# Design review: a nanobody against a Bacillus DUF3942 family protein

The nanobody covers a patch of β-strands and neighbouring loops on a DUF3942 family protein from Bacillus, with a helix at one edge. The strands offer aromatic and aliphatic side chains, and the surrounding residues are largely polar or charged. All structures and binding effects here come from computation, not measurement.

Target sequence: MSKLDQFIERAKAYVVTDVEEKALREKYKEVIMSTMQKIRDGLKQVEGYDYHVDAEETYSNLTLHDKKVVIMIDSVKNHITVYENSDIIDEIILKEGHLFSTKHEQIFTEDILVDYLNETFKGIIG

Starting nanobody: EVQLLESGGGEVQPGGSLRLSCAASGFTLSDYIMSWYRQAPGKQREWVSVILTDGSTLYAESVKGRFTISRDNAKNTLYLQMSSLRAEDTAVYYCAKTDSPPSPVVGYWGQGTLVTVKP

Folding the sequences together gives this model.
């Protein structure tokens, strides 16, 4: 392999990584941010201060009382991590253009996210 | 100008302890999600720990219970206290500043400090 061929292979790897990072962020917005926005909008209808919602493009937080679910992009590994309080409960990757839950071995959906929220907060909201 | 200066790396025996420091300038450290990453020889850089703007902390499973991230807002300095060190902890450790609050996306890296756990 020539020096030029080696350079081209390294450049191709870089370009593919940038495309994948953009695609992950777009899917984060479509699935995760949209779900968190619905939660935020729903909770705005109720007066109270023992909760917090972040519904951002790369970061999500739902805190109720002393429990939280945090979701964030790891831009280096190009994956998404879901935390229950301080514990990792899922790692989500981009697979064939979709968010893929490695824990469930299937496409990550709003329903799976809601399952995590129900499990985390069951002791608070039933 | 944003600057991140890591220090505290060195050689240590298995089971030993080290404290890494990251002196930040050009921004207020507590306004951002701050994190530690590490890169072992021949491996991809990997996340180690994060401190969120509200002060809560999260850890990679491989370091949970052994490493503690903290910050000193008066000194504008991030810390990583490492204990019970193992050979697999050998890596260059990087301080990382995110690009905007509350984003966890890294916008700036320090130069790194080498931690070597002797066999």
């Amino acid at each position: 392999m020539s020096k030029l061929d080696q350079f081209i292979e390294r450049a191709k790897a870089y370009v593919v990584t940038d495309v994948e990072e953009k695609a992950l962020r777009e899917k984060y917005k479509e699935v995760i941010m949209s779900t968190m926005q619905k939660i935020r909008d729903g909770l705005k209808q109720v007066e109270g201060y023992d909760y917090h919602v972040d519904a951002e493009e790369t970061y999500s937080n739902l805190t109720l009382h002393d429990k939280k679910v945090v979701i964030m992009i790891d831009s280096v590994k190009n994956h998404i991590t879901v935390y229950e309080n301080s514990d990792i409960i899922d790692e989500i990757i981009l697979k064939e253009g979709h968010l893929f839950s490695t824990k469930h071995e299937q496409i990550f959906t709003e329903d799976i996210l809601v399952d995590y929220l129900n499990e985390t907060f069951k002791g608070i909201i039933g | 100008e944003v600057q991140l200066l890591e220090s505290g790396g060195g050689e240590v025996q298995p089971g030993g302890s080290l404290r890494l420091s990251c002196a930040a300038s050009g921004f207020t450290l507590s306004d951002y999600i701050m994190s530690w990453y590490r890169q072992a020889p021949g491996k991809q850089r990997e996340w180690v720990s994060v401190i969120l703007t509200d002060g809560s902390t999260l850890y990679a499973e491989s370091v949970k219970g052994r490493f503690t991230i903290s910050r000193d807002n008066a000194k504008n300095t991030l810390y990583l206290q490492m204990s019970s060190l193992r050979a697999e902890d050998t890596a260059v450790y990087y301080c990382a500043k995110t690009d905007s609050p509350p984003s966890p996306v890294v916008g700036y890296w320090g130069q790194g400090t080498l931690v070597t756990v002797k066999p």

Numbering is sequential along each chain, not by an antibody scheme. In the starting design, which is the first running best, CDR3 lies against target R25, E56, T58, Y59 and M72. CDR1 also meets target Y59, and CDR2 reaches target K68, V70, Y83 and S86. Framework residues contact target V76, K77, Y83, S86 and D87.

## Variant 1: L52Y/S103D

Binder L52 in CDR2 grazes target Y59, V70 and M72, while S103 in CDR3 hydrogen-bonds to target T58. The predicted affinity of L52Y/S103D is down. No reliable pose emerges, so the effects of added bulk and added charge cannot be separated. The starting design stays.

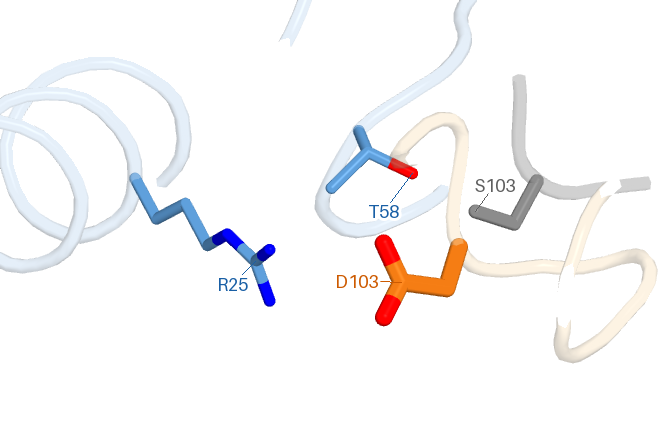
S103D overlaid on the earlier pose near target R25 and T58, with the old side chain gray, the new one orange and target residues blue. Each close-up shows one of several predicted models, with close polar atoms joined by dashes; some don't hold up in repeat predictions, and the text doesn't count them.

## Variant 2: I33L/D54P

Binder I33 in CDR1 rests against target Y59, and D54 in CDR2 forms a salt bridge with target K68. For I33L/D54P, the prediction is that binding worsens. The pose is uncertain. Proline cannot keep the salt bridge, a plausible cost, but either replacement may be responsible and neither is kept.

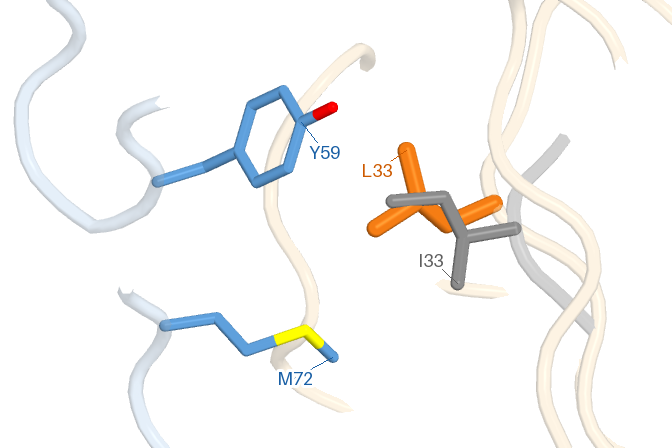
I33L with target Y59 and M72.

## Variant 3: L58H

Binder L58 in CDR2 nestles against target V70, Y83 and S86. Computed against the running best, L58H is negative for binding and is dropped. Its contacts cannot be placed with confidence, but the more polar histidine probably suits this largely hydrophobic patch less well than leucine.

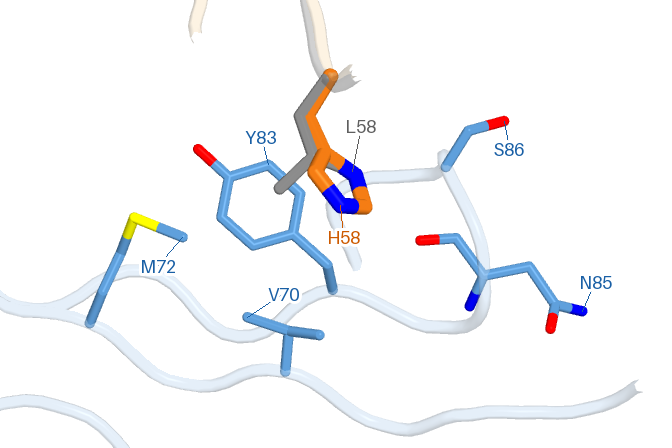
L58H overlaid on the earlier pose, with target V70, M72, Y83, N85 and S86.

## Variant 4: L52I/S103V

Binder L52 lightly brushes the target strands, and S103 makes its hydrogen bond to target T58. In terms of predicted binding, L52I/S103V is a step backward, so the starting design remains. There is no dependable pose. Valine lacks serine's hydroxyl, which may matter, although the pair does not isolate that effect.

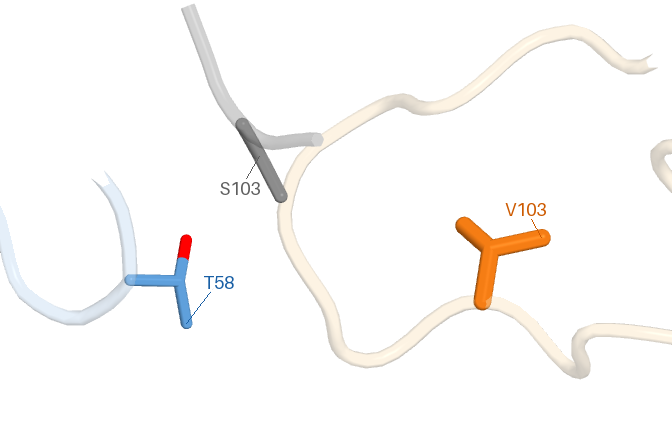
S103V overlaid on the earlier pose beside target T58.

## Variant 5: P104G

Binder P104 in CDR3 sits against target T58, Y59 and M72. When P104G is introduced, the modelled complex is tighter, and this variant becomes the running best.

Glycine gives up the ring's packing but forms a backbone hydrogen bond to target T58. Binder L52 settles against target V70, binder V105 reaches target S75, and the backbone of binder V106 hydrogen-bonds to that same serine. Proline has no amide hydrogen and restricts the backbone, so removing it probably lets the loop seat more closely.

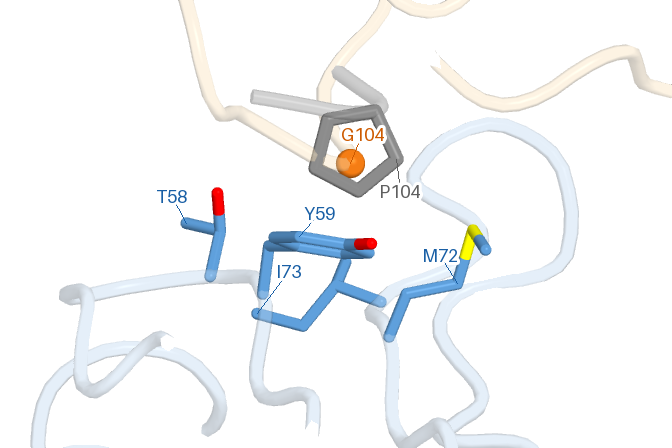
P104G with target T58, Y59, M72 and I73.

## Variant 6: I33E/L52M

Binder I33 and L52 both lean on target Y59, and L52 also meets target V70. Predicted affinity for I33E/L52M is sharply down, and the pair is discarded. No trustworthy pose results. Placing a carboxylate in hydrophobic surroundings could be costly, but the longer, more flexible methionine may contribute too.

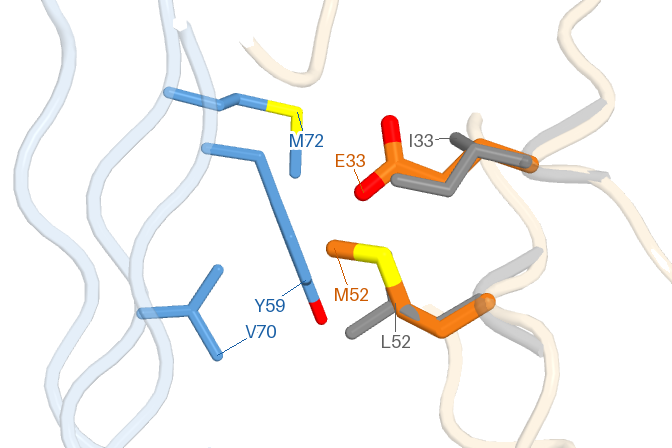
I33E/L52M overlaid on the earlier pose, with target Y59, V70 and M72.

## Variant 7: G104A/V105I

In CDR3, G104 bonds to target T58 through its backbone, and V105 touches target R25, T58 and S75. For G104A/V105I, the prediction is that binding improves greatly. Both replacements enter the running best.

A104 keeps the hydrogen bond and adds packing against target T58 and M72. I105 retains valine's partners and extends to target I73. Elsewhere, binder Q44 gains packing against target V76, while binder P102 loses target Y59. The slightly larger side chains probably fill spare room, though neither can take the credit alone.

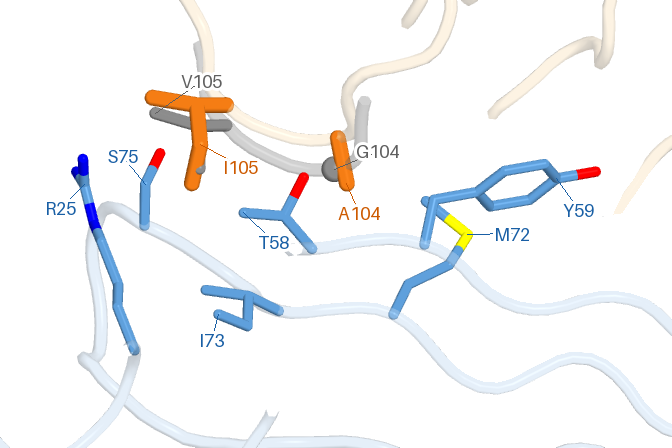
G104A/V105I with target R25, T58, Y59, M72, I73 and S75.

## Variant 8: V106L

Binder V106 in CDR3 holds target S75 through a backbone hydrogen bond. Computed against the running best, V106L is strongly negative for binding and is not kept. The pose is unresolved. Leucine offers the same backbone groups, so the known contact does not explain the loss.

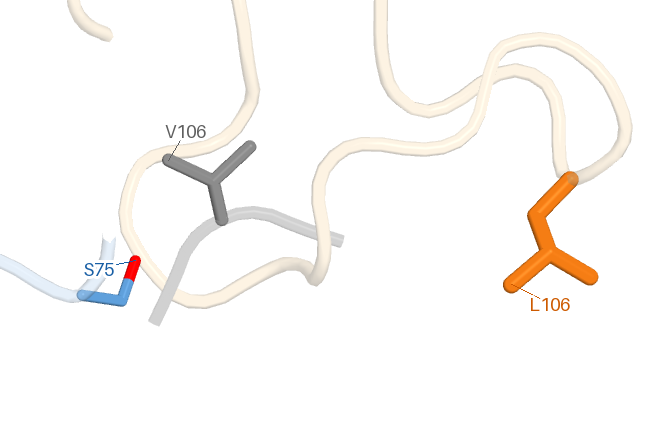
V106L overlaid on the earlier pose beside target S75.

## Variant 9: P102K

Binder P102 in CDR3 lies against target E56. In terms of predicted binding, P102K is an improvement, and it joins the running best. Lysine touches the same glutamate without a modelled salt bridge, so the contacts leave the gain unexplained. Relief from proline's backbone constraint is one possibility.

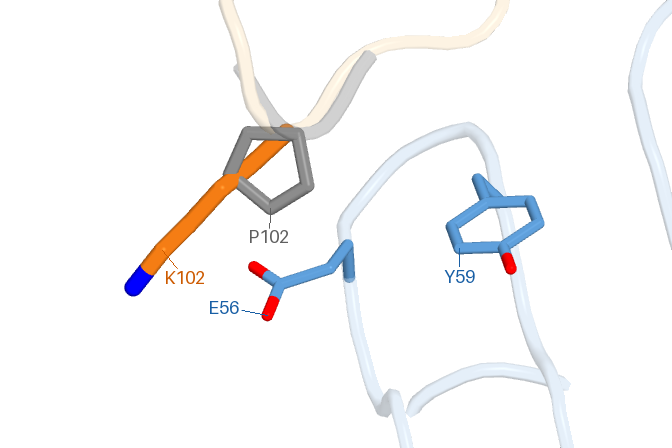
P102K with target E56 and Y59.

## Variant 10: I105L

Binder I105 fits against target R25, T58, I73 and S75. When I105L is introduced, the complex is predicted to be about as tight as before, and isoleucine stays. Leucine loses target S75 but keeps the other partners, suggesting that this site tolerates different branching at the same size.

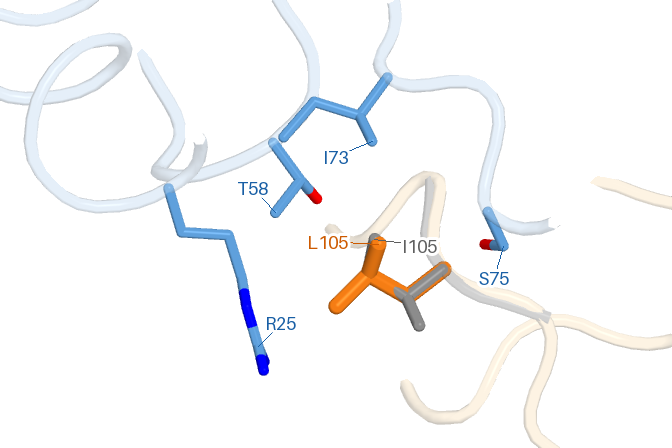
I105L with target R25, T58, I73 and S75.

## Variant 11: L58H/Y59K

Binder L58 contacts target V70, Y83 and S86, while its CDR2 neighbour, the binder's own Y59, has no stable target partner. Predicted affinity for L58H/Y59K is down, leaving the running best unchanged.

H58 keeps target Y83 and hydrogen-bonds to the backbone of target N85, but loses leucine's other partners. Binder K59 makes no lasting contact. Binder V50 gains target M72, while binder Q44 loses its packing against target V76 and binder K64 its hydrogen bond to target S86. Together with variant 3, this suggests that histidine is a poor substitute for leucine's packing.

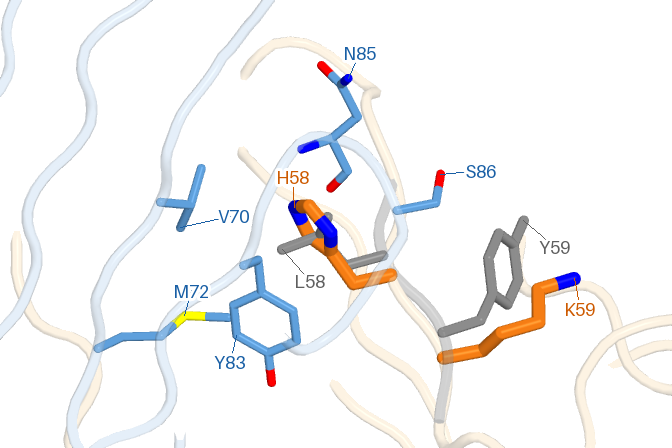
L58H/Y59K with target V70, M72, Y83, N85 and S86.

## Variant 12: L52I

Binder L52 rests on target Y59 and V70. For L52I alone, the prediction is that binding holds, and leucine is retained. Isoleucine only skims target Y59, N61, K68, V70 and M72, so snug packing here appears dispensable. This casts suspicion on S103V in variant 4, although the background differs.

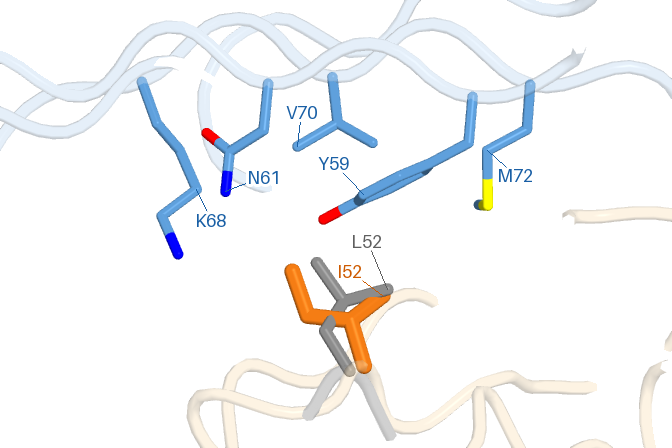
L52I with target Y59, N61, K68, V70 and M72.

## Variant 13: I105Y

Binder I105 lies between the target's helical R25 and its T58, I73 and S75. Computed against the running best, I105Y is negative for binding and is set aside. Tyrosine gains a hydrogen bond to target E21 but loses target T58. The large, flat ring probably fits less well than a compact aliphatic group.

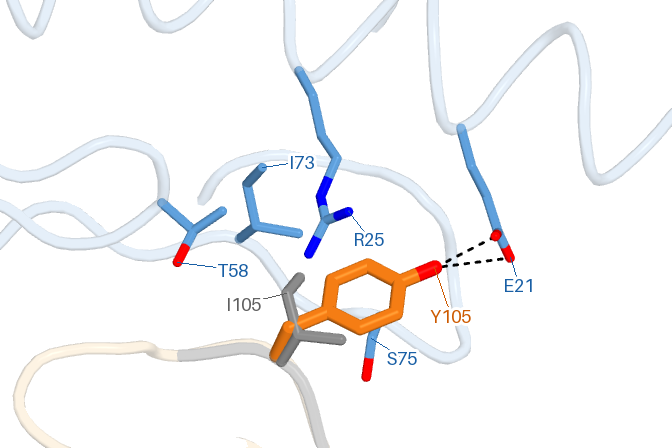
I105Y with target E21, R25, T58, I73 and S75.

## Variant 14: V106L

Binder V106 still bonds through its backbone to target S75, now in a design carrying K102. In terms of predicted binding, V106L is neither a gain nor a loss, and valine stays.

Leucine preserves the bond, while binder Q44 loses its packing against target V76. Only P102K separates this sequence from variant 8, so the effect may depend on loop context or reflect uncertainty in the predictions. The contacts do not settle which.

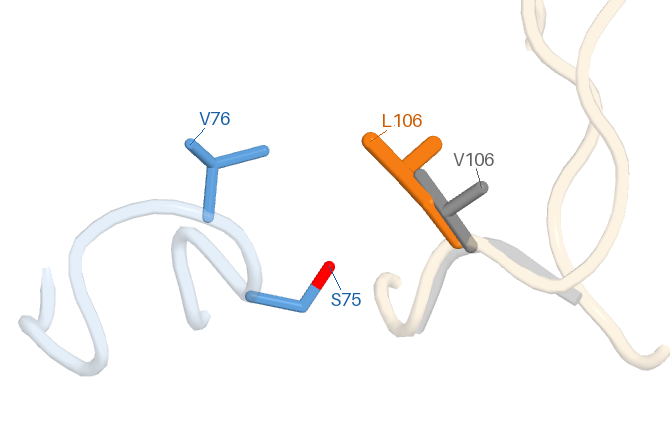
V106L with target S75 and V76.

## Variant 15: K102N

Binder K102 leans against target E56. When K102N is introduced, the modelled complex is about equally tight, and lysine is kept. Asparagine touches the same glutamate. Because a neutral residue serves as well, the gain in variant 9 more likely comes from removing proline than from adding charge.

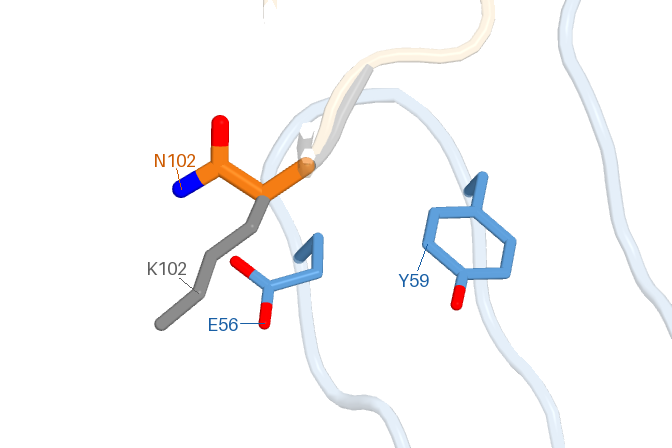
K102N with target E56 and Y59.

## Variant 16: A104I

Binder A104 touches target T58 and M72, with a backbone hydrogen bond to the threonine. Predicted affinity for A104I is down, so alanine remains.

Isoleucine keeps those contacts and reaches target I73, and binder W47 and L58 gain target M72. However, binder I105 loses target I73 and S75, and binder V106 loses its hydrogen bond to target S75. The larger side chain appears to displace the next stretch of CDR3.

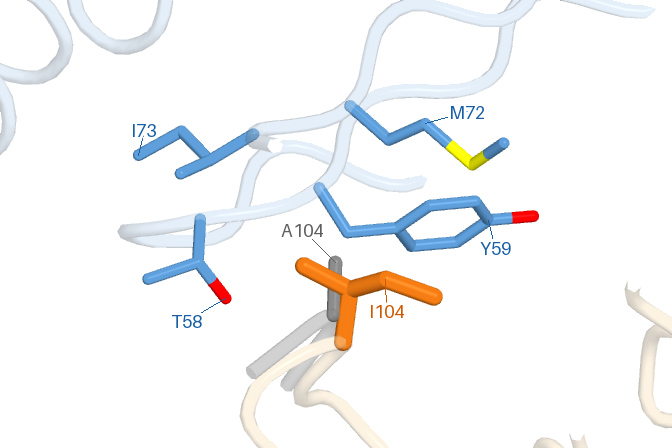
A104I with target T58, Y59, M72 and I73.

## The final design: P102K/P104A/V105I

The overall best is variant 9, which accumulates P104G, then G104A/V105I, then P102K. It is predicted to bind far better than the start, and its interface is modelled with confidence.

Final nanobody: EVQLLESGGGEVQPGGSLRLSCAASGFTLSDYIMSWYRQAPGKQREWVSVILTDGSTLYAESVKGRFTISRDNAKNTLYLQMSSLRAEDTAVYYCAKTDSPKSAIVGYWGQGTLVTVKP

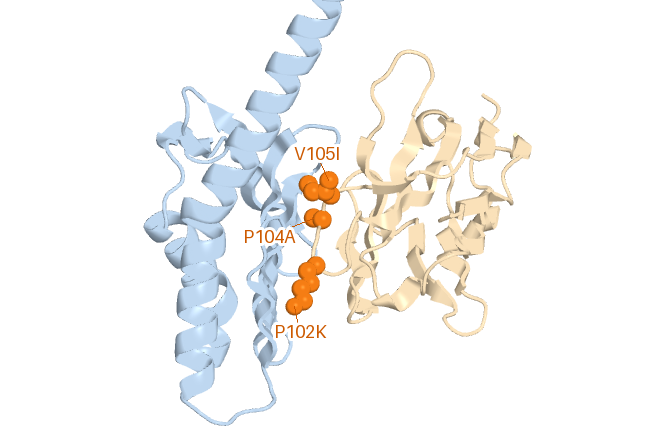
The final complex, with the target pale blue, the binder pale orange and side chains that differ from the start as orange spheres.

## What this target wants from a binder

The predictions favor a CDR3 whose backbone hydrogen-bonds to target T58 and S75. That goes with a small residue at binder position 104, alanine in the best design, and isoleucine or leucine at 105 against target R25 and I73. Lysine or asparagine serves at binder position 102. Serine at 103 is the cautious choice, although it is never replaced alone.

Outside CDR3, the favored design keeps aliphatic residues at binder positions 33 and 52 against target Y59, and leucine at 58 against target V70 and Y83. Binder D54 and K64 pair with target K68 and D87, respectively. Framework Y37, Q44 and W109 surround target V76, and framework W47 meets target Y83, though no variant tests these framework positions.

The predictions disfavor proline at binder positions 102 and 104, isoleucine's bulk at 104, tyrosine at 105 and histidine at 58. Leucine at 106 is neutral at best, and acidic residues at 33 or 103 are suspect, on evidence from paired replacements only. Here, a new contact is generally not predicted to pay when it costs established packing or a backbone hydrogen bond around a well-seated CDR3.